# Fitting a nanobody to a mixed surface on a cupin protein

The site posed a problem of mixed chemistry. Along one strand of the target, greasy isoleucine and phenylalanine side chains sat between charged residues, so a binder had to cover hydrocarbon while still satisfying nearby charges and backbone groups. The target was a cupin type-2 domain-containing protein from Desulfobacteraceae bacterium 4484_190.2, and the binder a 118-residue nanobody. All structures and binding outcomes here were computed, and none came from an assay.

Target sequence: MSGFKVIKKKEARIFFEGKEMCREYVTTDKITFGTSRLFPGEEGAVDPGHSEAHEVFFVVRGKAVMTNENGLFVELEEGDALLVAENVPHKIINISSEITVLSWSCAPKP

Starting nanobody: EVQLQASGGGLVQPGGSLRLSCAASGITTNIDTMSWYRQAPGKQREVVATISSDGDTAYQDSVEGRFTISRDMAKNTVYLQMNSLKPEDTAVYFCNASRGKGGELQYWGQGTQVTVSS

Folding the sequences together gives this model.
Amino acid sequence: MSGFKVIKKKEARIFFEGKEMCREYVTTDKITFGTSRLFPGEEGAVDPGHSEAHEVFFVVRGKAVMTNENGLFVELEEGDALLVAENVPHKIINISSEITVLSWSCAPKP
Amino acid sequence: EVQLQASGGGLVQPGGSLRLSCAASGITTNIDTMSWYRQAPGKQREVVATISSDGDTAYQDSVEGRFTISRDMAKNTVYLQMNSLKPEDTAVYFCNASRGKGGELQYWGQGTQVTVSS
């Protein structure tokens, strides 16, 4: 067995969370991985968080705000990473005039 | 329980059109995405078109401009209008309903065969 598995873009599962268009490439017991795209000014739906997993976001392109819907927000620029602890509600907002793309990963699978 | 009934496949010449339908029953309120996938023999299943509950759409590059996904909320039905069909569109087409990351809430319909040949 090769131990390498290539996942083509067209093989990823597409789903939406609000206006956030998500491509989920990997789902194993140990990890998930995908990408999200938001057009300027768009926002995703509130993710209630994951009781058994951490989630990391990485800004591939653009800028975003991550908010917990409770007055806390952090701004993320291209190249920034954000760790979201267990059970932290969150929502992404594209605050830029450009398309924002993030990658995300949960470990273990939520 | 959620059930998805896909129909509308058939044999068509290159350049022709087909309209696929996927009727959903037993849907609660937790499904936020419906999609069409396809699988040709010996190939991996691939996403063709996706529509959100708000009507936002996404398409595979090879079908954009030729295929249109739509839904009729009153009938709980999702459609795929396929125009300018090519032999490489030949596949079994499946509809899917899902919600959220990790794919825990996914439902698949039985496939419907689309064959494009002269």

Numbering runs sequentially along each chain and follows no antibody scheme. At the start, the nanobody's framework met target Lys10, Glu11 and Ile14, while CDR1 and CDR2 lay against target Phe15 and Phe16. CDR3 reached target Arg13, Glu24, Glu55 and Trp104. Every mutation below was in the binder.

## 1. Thr33Ser

Predicted binding improved with Thr33Ser. In CDR1, serine did what threonine had done, resting against target Phe15 and hydrogen-bonding to the backbone of target Phe16. The methyl group was evidently dispensable, though the unchanged contacts did not explain the gain. This candidate became the current lead.

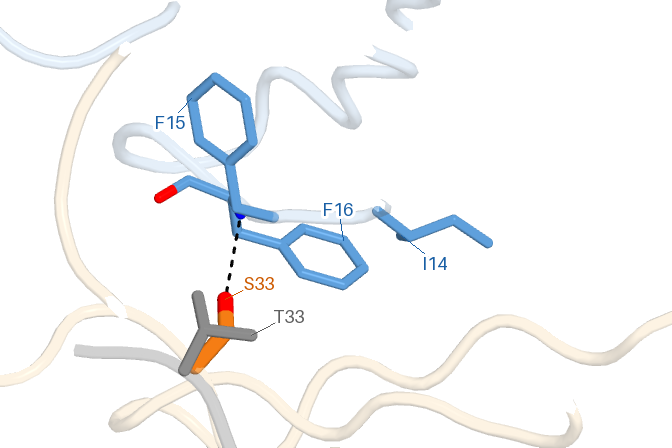
Thr33Ser beside target Ile14, Phe15 and Phe16, with the old side chain in gray, the new one in orange and target residues in blue. Dashes in these pictures mark polar contacts in a single prediction; the description keeps to bonds found in a majority of the models.

## 2. Asp32Trp/Ser52Phe/Gly100Phe

Modelling Asp32Trp/Ser52Phe/Gly100Phe suggested far poorer binding. In the current lead, Asp32 grazed target Phe16, Ser52 lay against it, and the Gly100 backbone hydrogen-bonded to target Arg13. With an aromatic ring added to each CDR, the binder could not be placed reliably. Crowding was a plausible cause, but no single mutation could be blamed.

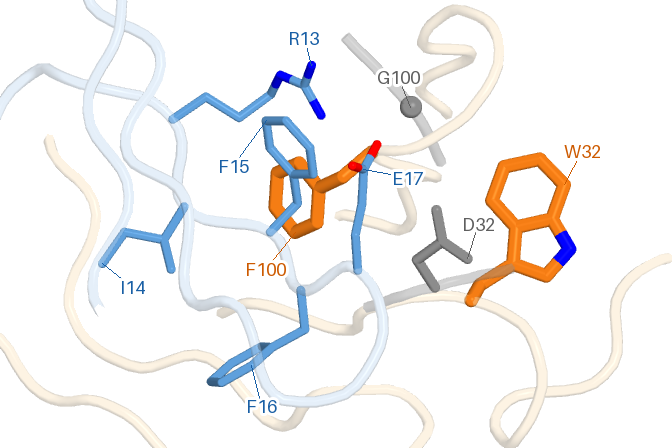
Gly100Phe and Asp32Trp near target Arg13, Phe15 and Phe16, with the variant superimposed on the earlier design.

## 3. Thr50Tyr

Following Thr50Tyr, the complex showed severely impaired binding in the prediction. Thr50, in CDR2, had nestled against target Ile14 and Phe16, whereas the tyrosine candidate found no convincing binding position. A ring might seem a good partner for those hydrophobic residues, but there was probably too little room for one.

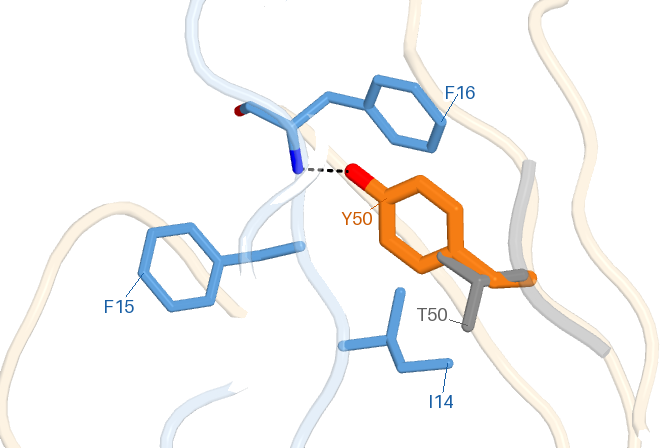
Thr50Tyr beside target Ile14, Phe15 and Phe16.

## 4. Ser52Pro/Ser98Ala/Gly102Glu

Ser52Pro/Ser98Ala/Gly102Glu sharply lowered the computed affinity, and the nanobody docked differently. Residue 52 moved from target Phe16 to Ile14. In CDR3, Ser98 had hydrogen-bonded to target Arg13 and the Gly102 backbone to target Glu24. Now Ala98 only brushed target Arg37 and Phe39, while Glu102 touched target Val101 and formed a salt bridge with target Arg61. That new charge pair apparently could not make up for the arrangement lost.

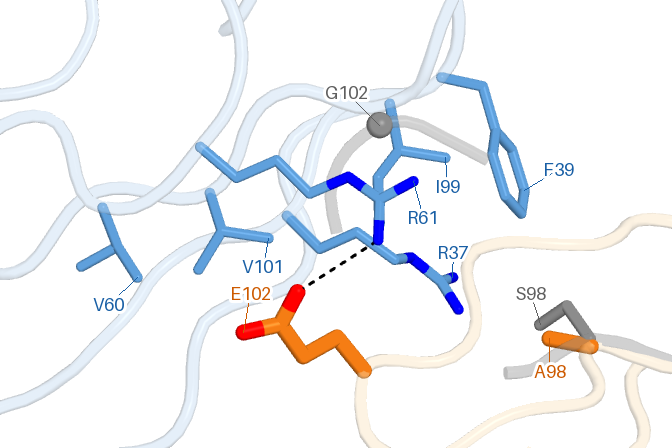
Gly102Glu and Ser98Ala near target Arg37, Phe39, Arg61 and Val101, with the two binders superimposed.

## 5. Thr50Gly/Asp56Asn

The Thr50Gly/Asp56Asn candidate was predicted to be neither clearly stronger nor weaker than the current lead. Gly50 kept little of threonine's contact with target Ile14 and Phe16. Asn56, in CDR2, still lay against Phe16 but lost aspartate's salt bridge to target Lys19. Binder Ala58 also drew away from Ile14 and Phe16, while framework Tyr37 gained a hydrogen bond to the Ile14 backbone, perhaps offsetting the losses. Neither mutation was kept.

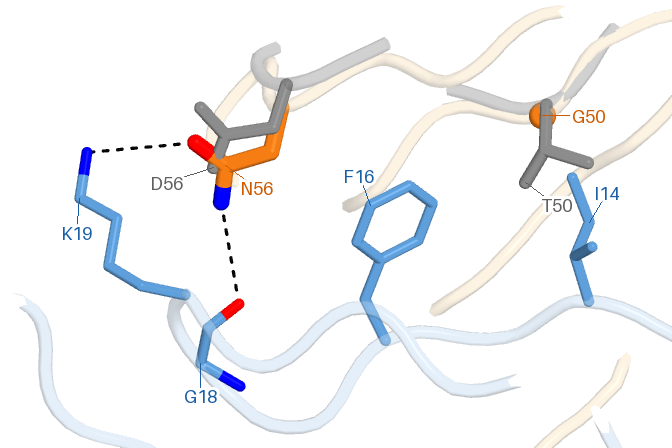
Asp56Asn and Thr50Gly near target Ile14, Phe16 and Lys19.

## 6. Asp54Leu

With Asp54Leu, expected binding held about level. Asp54, in CDR2, had no persistent partner on the target, and leucine reached target Gly18. A glycine offers little surface to bury, which may be why the contact brought no clear benefit. The current lead stayed.

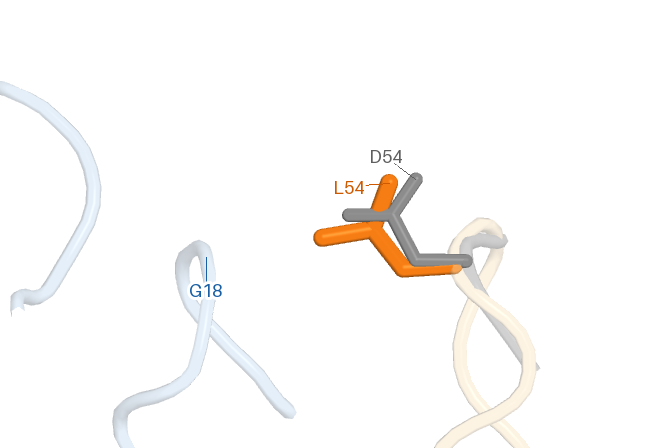
Asp54Leu beside target Gly18.

## 7. Ser53Thr/Ala58Tyr/Gln106Asp

Calculations on Ser53Thr/Ala58Tyr/Gln106Asp suggested essentially unchanged binding. Residue 53 stayed off the target. In CDR2, Ala58 had touched target Ile14, Phe16 and Met21; tyrosine gave up Phe16 but extended to target Arg23 and hydrogen-bonded to it. Binder Tyr37 again bonded to the Ile14 backbone. In CDR3, however, Asp106 kept only a trace of glutamine's contact with target Arg13. Gains and losses may have cancelled, and the set was not carried forward.

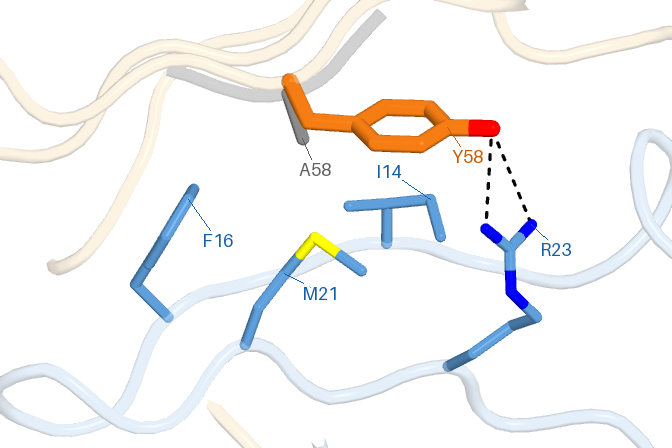
Ala58Tyr among target Ile14, Phe16, Met21 and Arg23.

## 8. Asp32Asn/Ala58Phe

After Asp32Asn/Ala58Phe, the modelled complex showed improved binding. Asp32 had only skimmed target Phe16, but Asn32 hydrogen-bonded to its backbone; an amide can donate a hydrogen bond, which a carboxylate cannot. Phe58 left Phe16 and spread across target Ile14, Met21 and Arg23, a surface suited to a flat hydrophobic ring.

Binder Ser35 and Tyr37 gained hydrogen bonds to the Ile14 backbone, and Tyr37 also met target Arg13, while binder Gln60 let go of target Lys10. Either mutation could have contributed, and both entered the current lead.

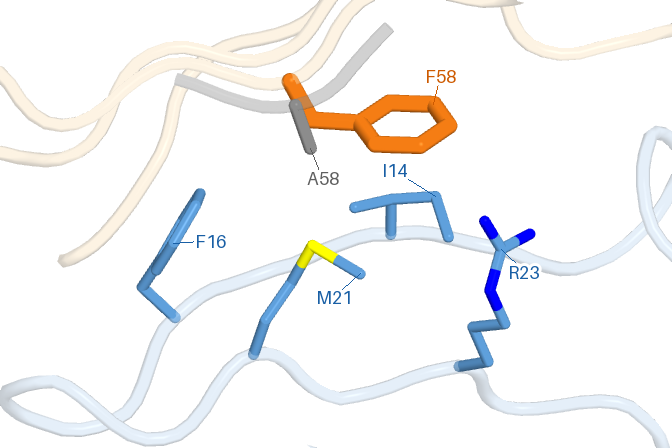
Ala58Phe among target Ile14, Phe16, Met21 and Arg23.

## 9. Gly103Ala/Glu104Ala/Leu105Gly

Gly103Ala/Glu104Ala/Leu105Gly raised the predicted affinity. Residues 103 and 105 remained in marginal contact with target Thr27 and Arg13, respectively, and Ala104 gave up glutamate's salt bridge to target Lys109. Nearby, binder Lys101 shifted from target Phe15 to Pro110. These contacts did not explain the gain, though CDR3 may have settled into a more favorable shape. All three mutations were carried into the current lead.

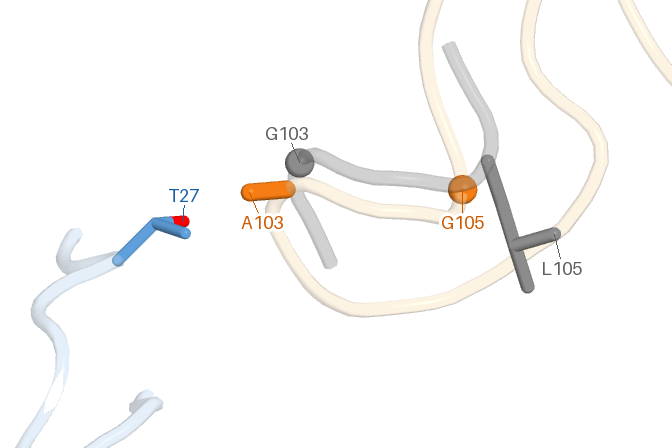
Leu105Gly and Gly103Ala, shown with target Thr27.

## 10. Thr50Met/Ser98Trp

The Thr50Met/Ser98Trp candidate was computed to be a much weaker binder than the current lead. By now Thr50 hydrogen-bonded to the backbone of target Ile14 besides touching Ile14 and Phe16, and Ser98 bonded to target Arg13 while lying against Phe15. With both small hydroxyl side chains replaced by larger ones, no dependable complex emerged. Either might have overfilled its space.

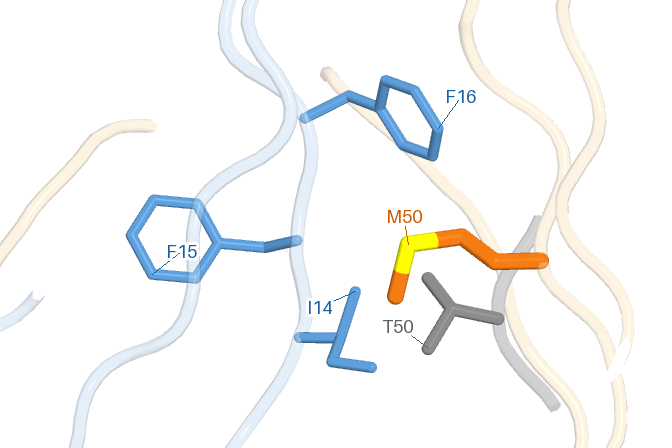
Thr50Met beside target Ile14, Phe15 and Phe16.

## 11. Gly102Leu

Predicted binding worsened with Gly102Leu. The glycine backbone had hydrogen-bonded to target Arg13 and Glu24, whereas leucine made only glancing contact with Arg13 and target Pro110. Binder Lys101 moved from Pro110 back to target Phe15 and gained a backbone hydrogen bond to target Glu17. Binder Thr50 lost its bond to target Ile14, and Ser98 its contact with Phe15. Glycine probably allowed a close backbone approach that a side chain obstructed.

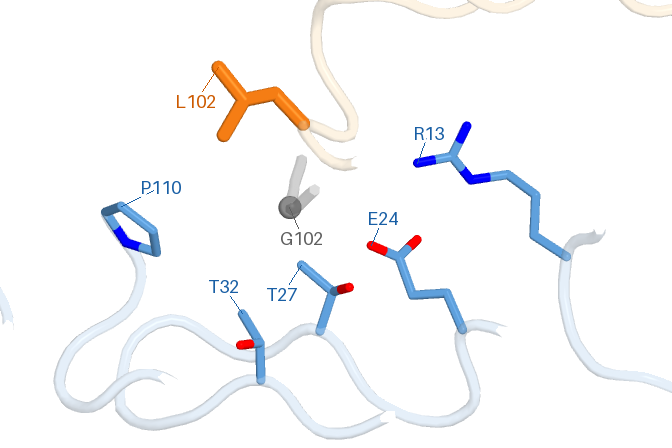
Gly102Leu near target Arg13, Glu24 and Pro110.

## 12. Asp56Gly/Gly100Val

Modelling Asp56Gly/Gly100Val pointed to much poorer binding. Gly56 lost the salt bridge to target Lys19 and most of the contact with target Phe16. Val100 lost glycine's backbone hydrogen bond to target Arg13, merely grazing it and target Glu17. Binder Asn32 and Thr50 also lost their bonds to the target backbone. The Lys19 bridge had been removed in candidate 5 without a net penalty, which cast suspicion on the branched valine, although it was never tested alone.

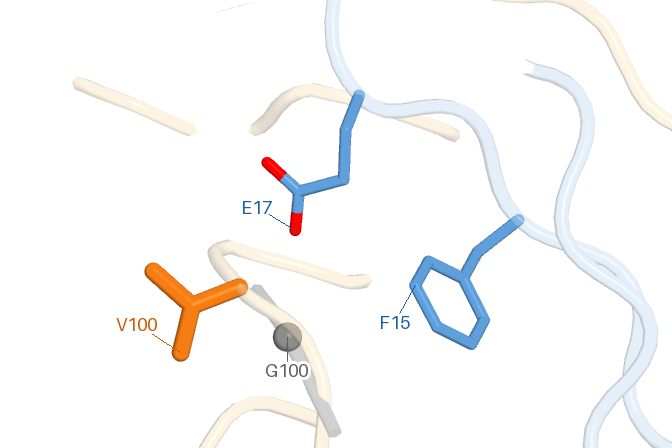
Gly100Val near target Phe15 and Glu17.

## 13. Ser33Gly/Thr50Val/Gly102Glu

Following Ser33Gly/Thr50Val/Gly102Glu, the complex showed impaired binding in the model. Gly33 lost serine's hold on target Phe15 and the Phe16 backbone. Val50 still fitted against target Ile14 and Phe16 but, lacking a hydroxyl, no longer bonded to the Ile14 backbone. Glu102 lost glycine's bonds to target Arg13 and Glu24. Binder Lys101 picked up backbone hydrogen bonds to target Arg13 and Glu17, apparently too little compensation. Each mutation removed a polar interaction, so the cost could not be assigned to one.

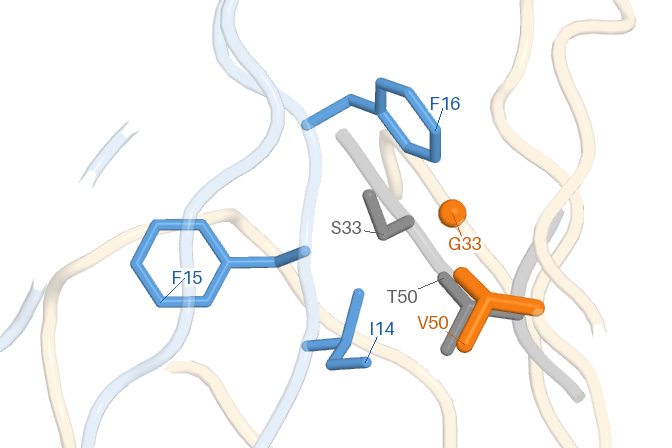
Thr50Val and Ser33Gly beside target Ile14, Phe15 and Phe16.

## 14. Ser33Phe/Ser98Thr

Ser33Phe/Ser98Thr lowered the expected affinity drastically. Both serines had lain against target Phe15, with Ser33 bonding to the target Phe16 backbone and Ser98 to target Arg13. The candidate's position on the target was too uncertain to interpret. Phenylalanine, bulky and without a hydroxyl, seemed the likelier cause, but threonine's extra methyl could not be ruled out.

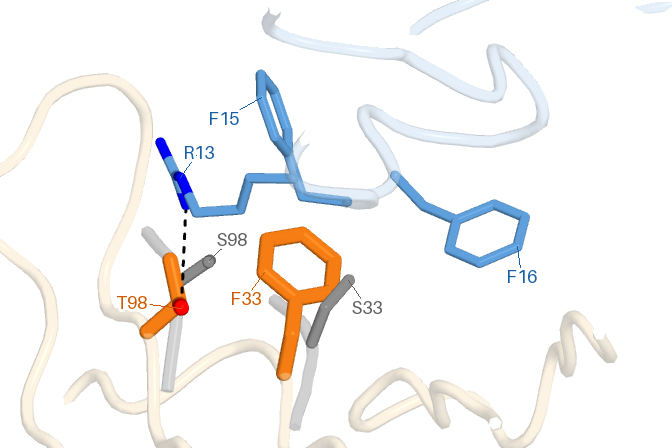
Ser33Phe and Ser98Thr near target Arg13, Phe15 and Phe16.

## 15. Phe58Tyr/Lys101Arg/Gln106Asp

Compared with the current lead, Phe58Tyr/Lys101Arg/Gln106Asp was predicted to be the weaker binder. Tyr58 hydrogen-bonded to target Arg23, and Asp106 formed a salt bridge with target Arg13. Lys101 had paired with target Glu55 while lying against Trp104 and Pro110. Arginine kept Trp104 but traded the others for a salt bridge to target Glu20 and contacts with target Phe15, Glu17 and Ser36.

Meanwhile, binder Tyr37, Thr50 and Ser98 lost interactions with target Arg13, Ile14 and Phe15, respectively. The new polar contacts may have come at the expense of the fit along that strand.

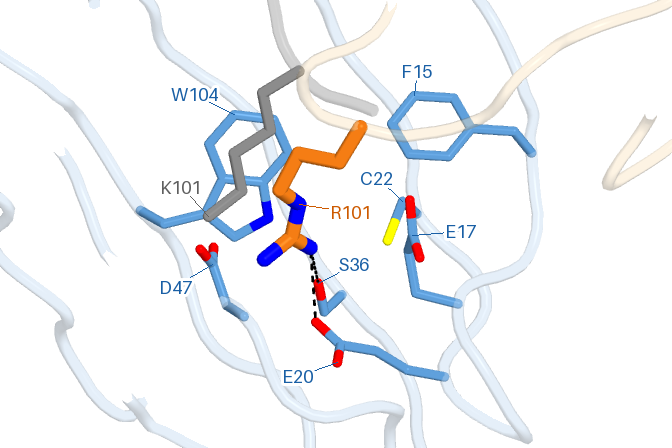
Lys101Arg among target Phe15, Glu17, Glu20, Ser36 and Trp104.

## 16. Ser98Trp/Gly100Phe

With Ser98Trp/Gly100Phe, computed binding worsened greatly. Trp98 lay against target Arg13 and Phe15, and Phe100 reached target Asp47 and Pro48, but neither kept the original hydrogen bond to Arg13. Binder Asn32 lost its bond to target Phe16, and in the framework, Glu46 lost its close contact and Val47 its backbone pairing with target Lys10. The rings probably levered the nanobody out of its seat.

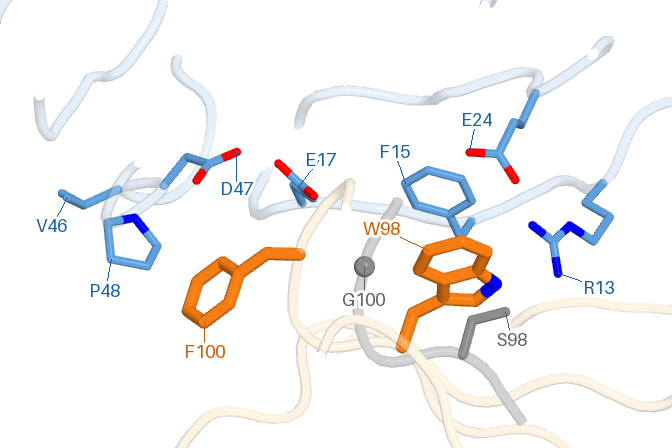
Ser98Trp and Gly100Phe near target Arg13, Phe15, Asp47 and Pro48.

## 17. Ser52Val/Phe58Met/Gly102Tyr

Calculations on Ser52Val/Phe58Met/Gly102Tyr suggested far poorer binding. Ser52 had rested against target Phe16, Phe58 had covered target Ile14, Met21 and Arg23, and Gly102 had bonded to target Arg13 and Glu24. No trustworthy complex was obtained for the candidate. The result fitted the earlier cost of a side chain at position 102, though the CDR2 mutations may have contributed.

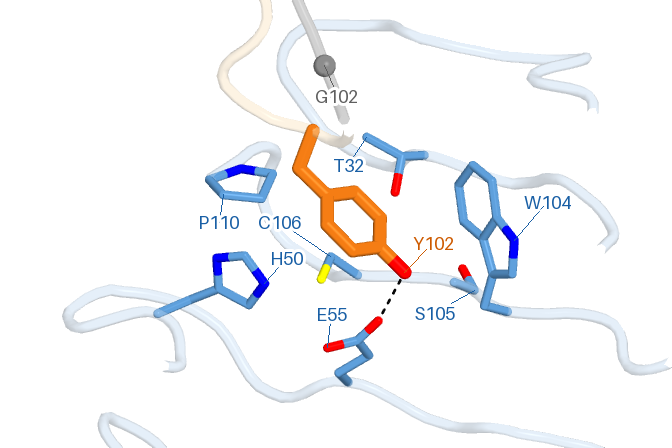
Gly102Tyr near target Glu55, Trp104, Cys106 and Pro110.

## What this target wants from a binder

The best design was candidate 9, carrying Asp32Asn/Thr33Ser/Ala58Phe/Gly103Ala/Glu104Ala/Leu105Gly. It was predicted to bind far better than the starting nanobody, with a confidently modelled interface.

Final nanobody: EVQLQASGGGLVQPGGSLRLSCAASGITTNINSMSWYRQAPGKQREVVATISSDGDTFYQDSVEGRFTISRDMAKNTVYLQMNSLKPEDTAVYFCNASRGKGAAGQYWGQGTQVTVSS

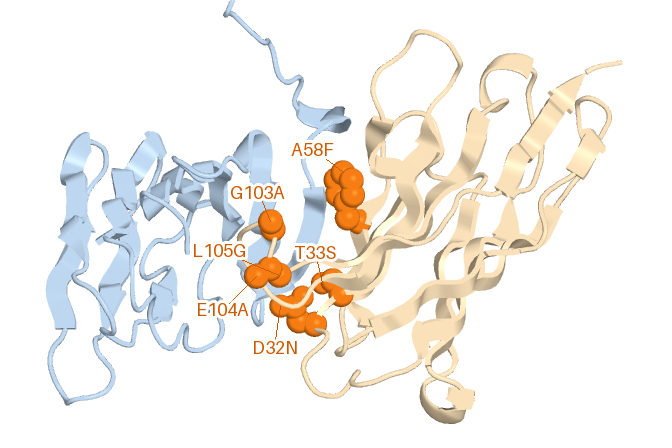
The final complex, with the target in pale blue, the binder in pale orange and side chains that differ from the start as orange spheres.

The predictions favored a close, hydrogen-bonded fit along target Arg13 to Phe16. Binder Asn32 and Ser33 bonded to the Phe16 backbone, Tyr37 and Thr50 to the Ile14 backbone, and Ser98 to Arg13, while Ser52 rested against Phe16. Framework Gln44, Glu46 and Val47, never varied, held target Lys10 and Glu11.

In CDR3, the models favored glycine at 100 and 102, leaving the backbone free to meet target Arg13 and Glu24. They kept Lys101 against target Glu55, Trp104 and Pro110, and preferred Ala103, Ala104 and Gly105 as a set. Binder position 58 accommodated an aromatic ring over target Ile14, Met21 and Arg23, with phenylalanine favored alongside Asn32. Position 54 and the salt bridge from Asp56 to target Lys19 appeared less critical.

The predictions argued against bulk at binder positions 33, 50, 52, 98, 100 and 102, though only 50 and 102 were enlarged in isolation. They also disfavored new salt bridges gained at the cost of the existing fit. Around the target's exposed phenylalanines, small polar side chains were generally the better-modelled choice.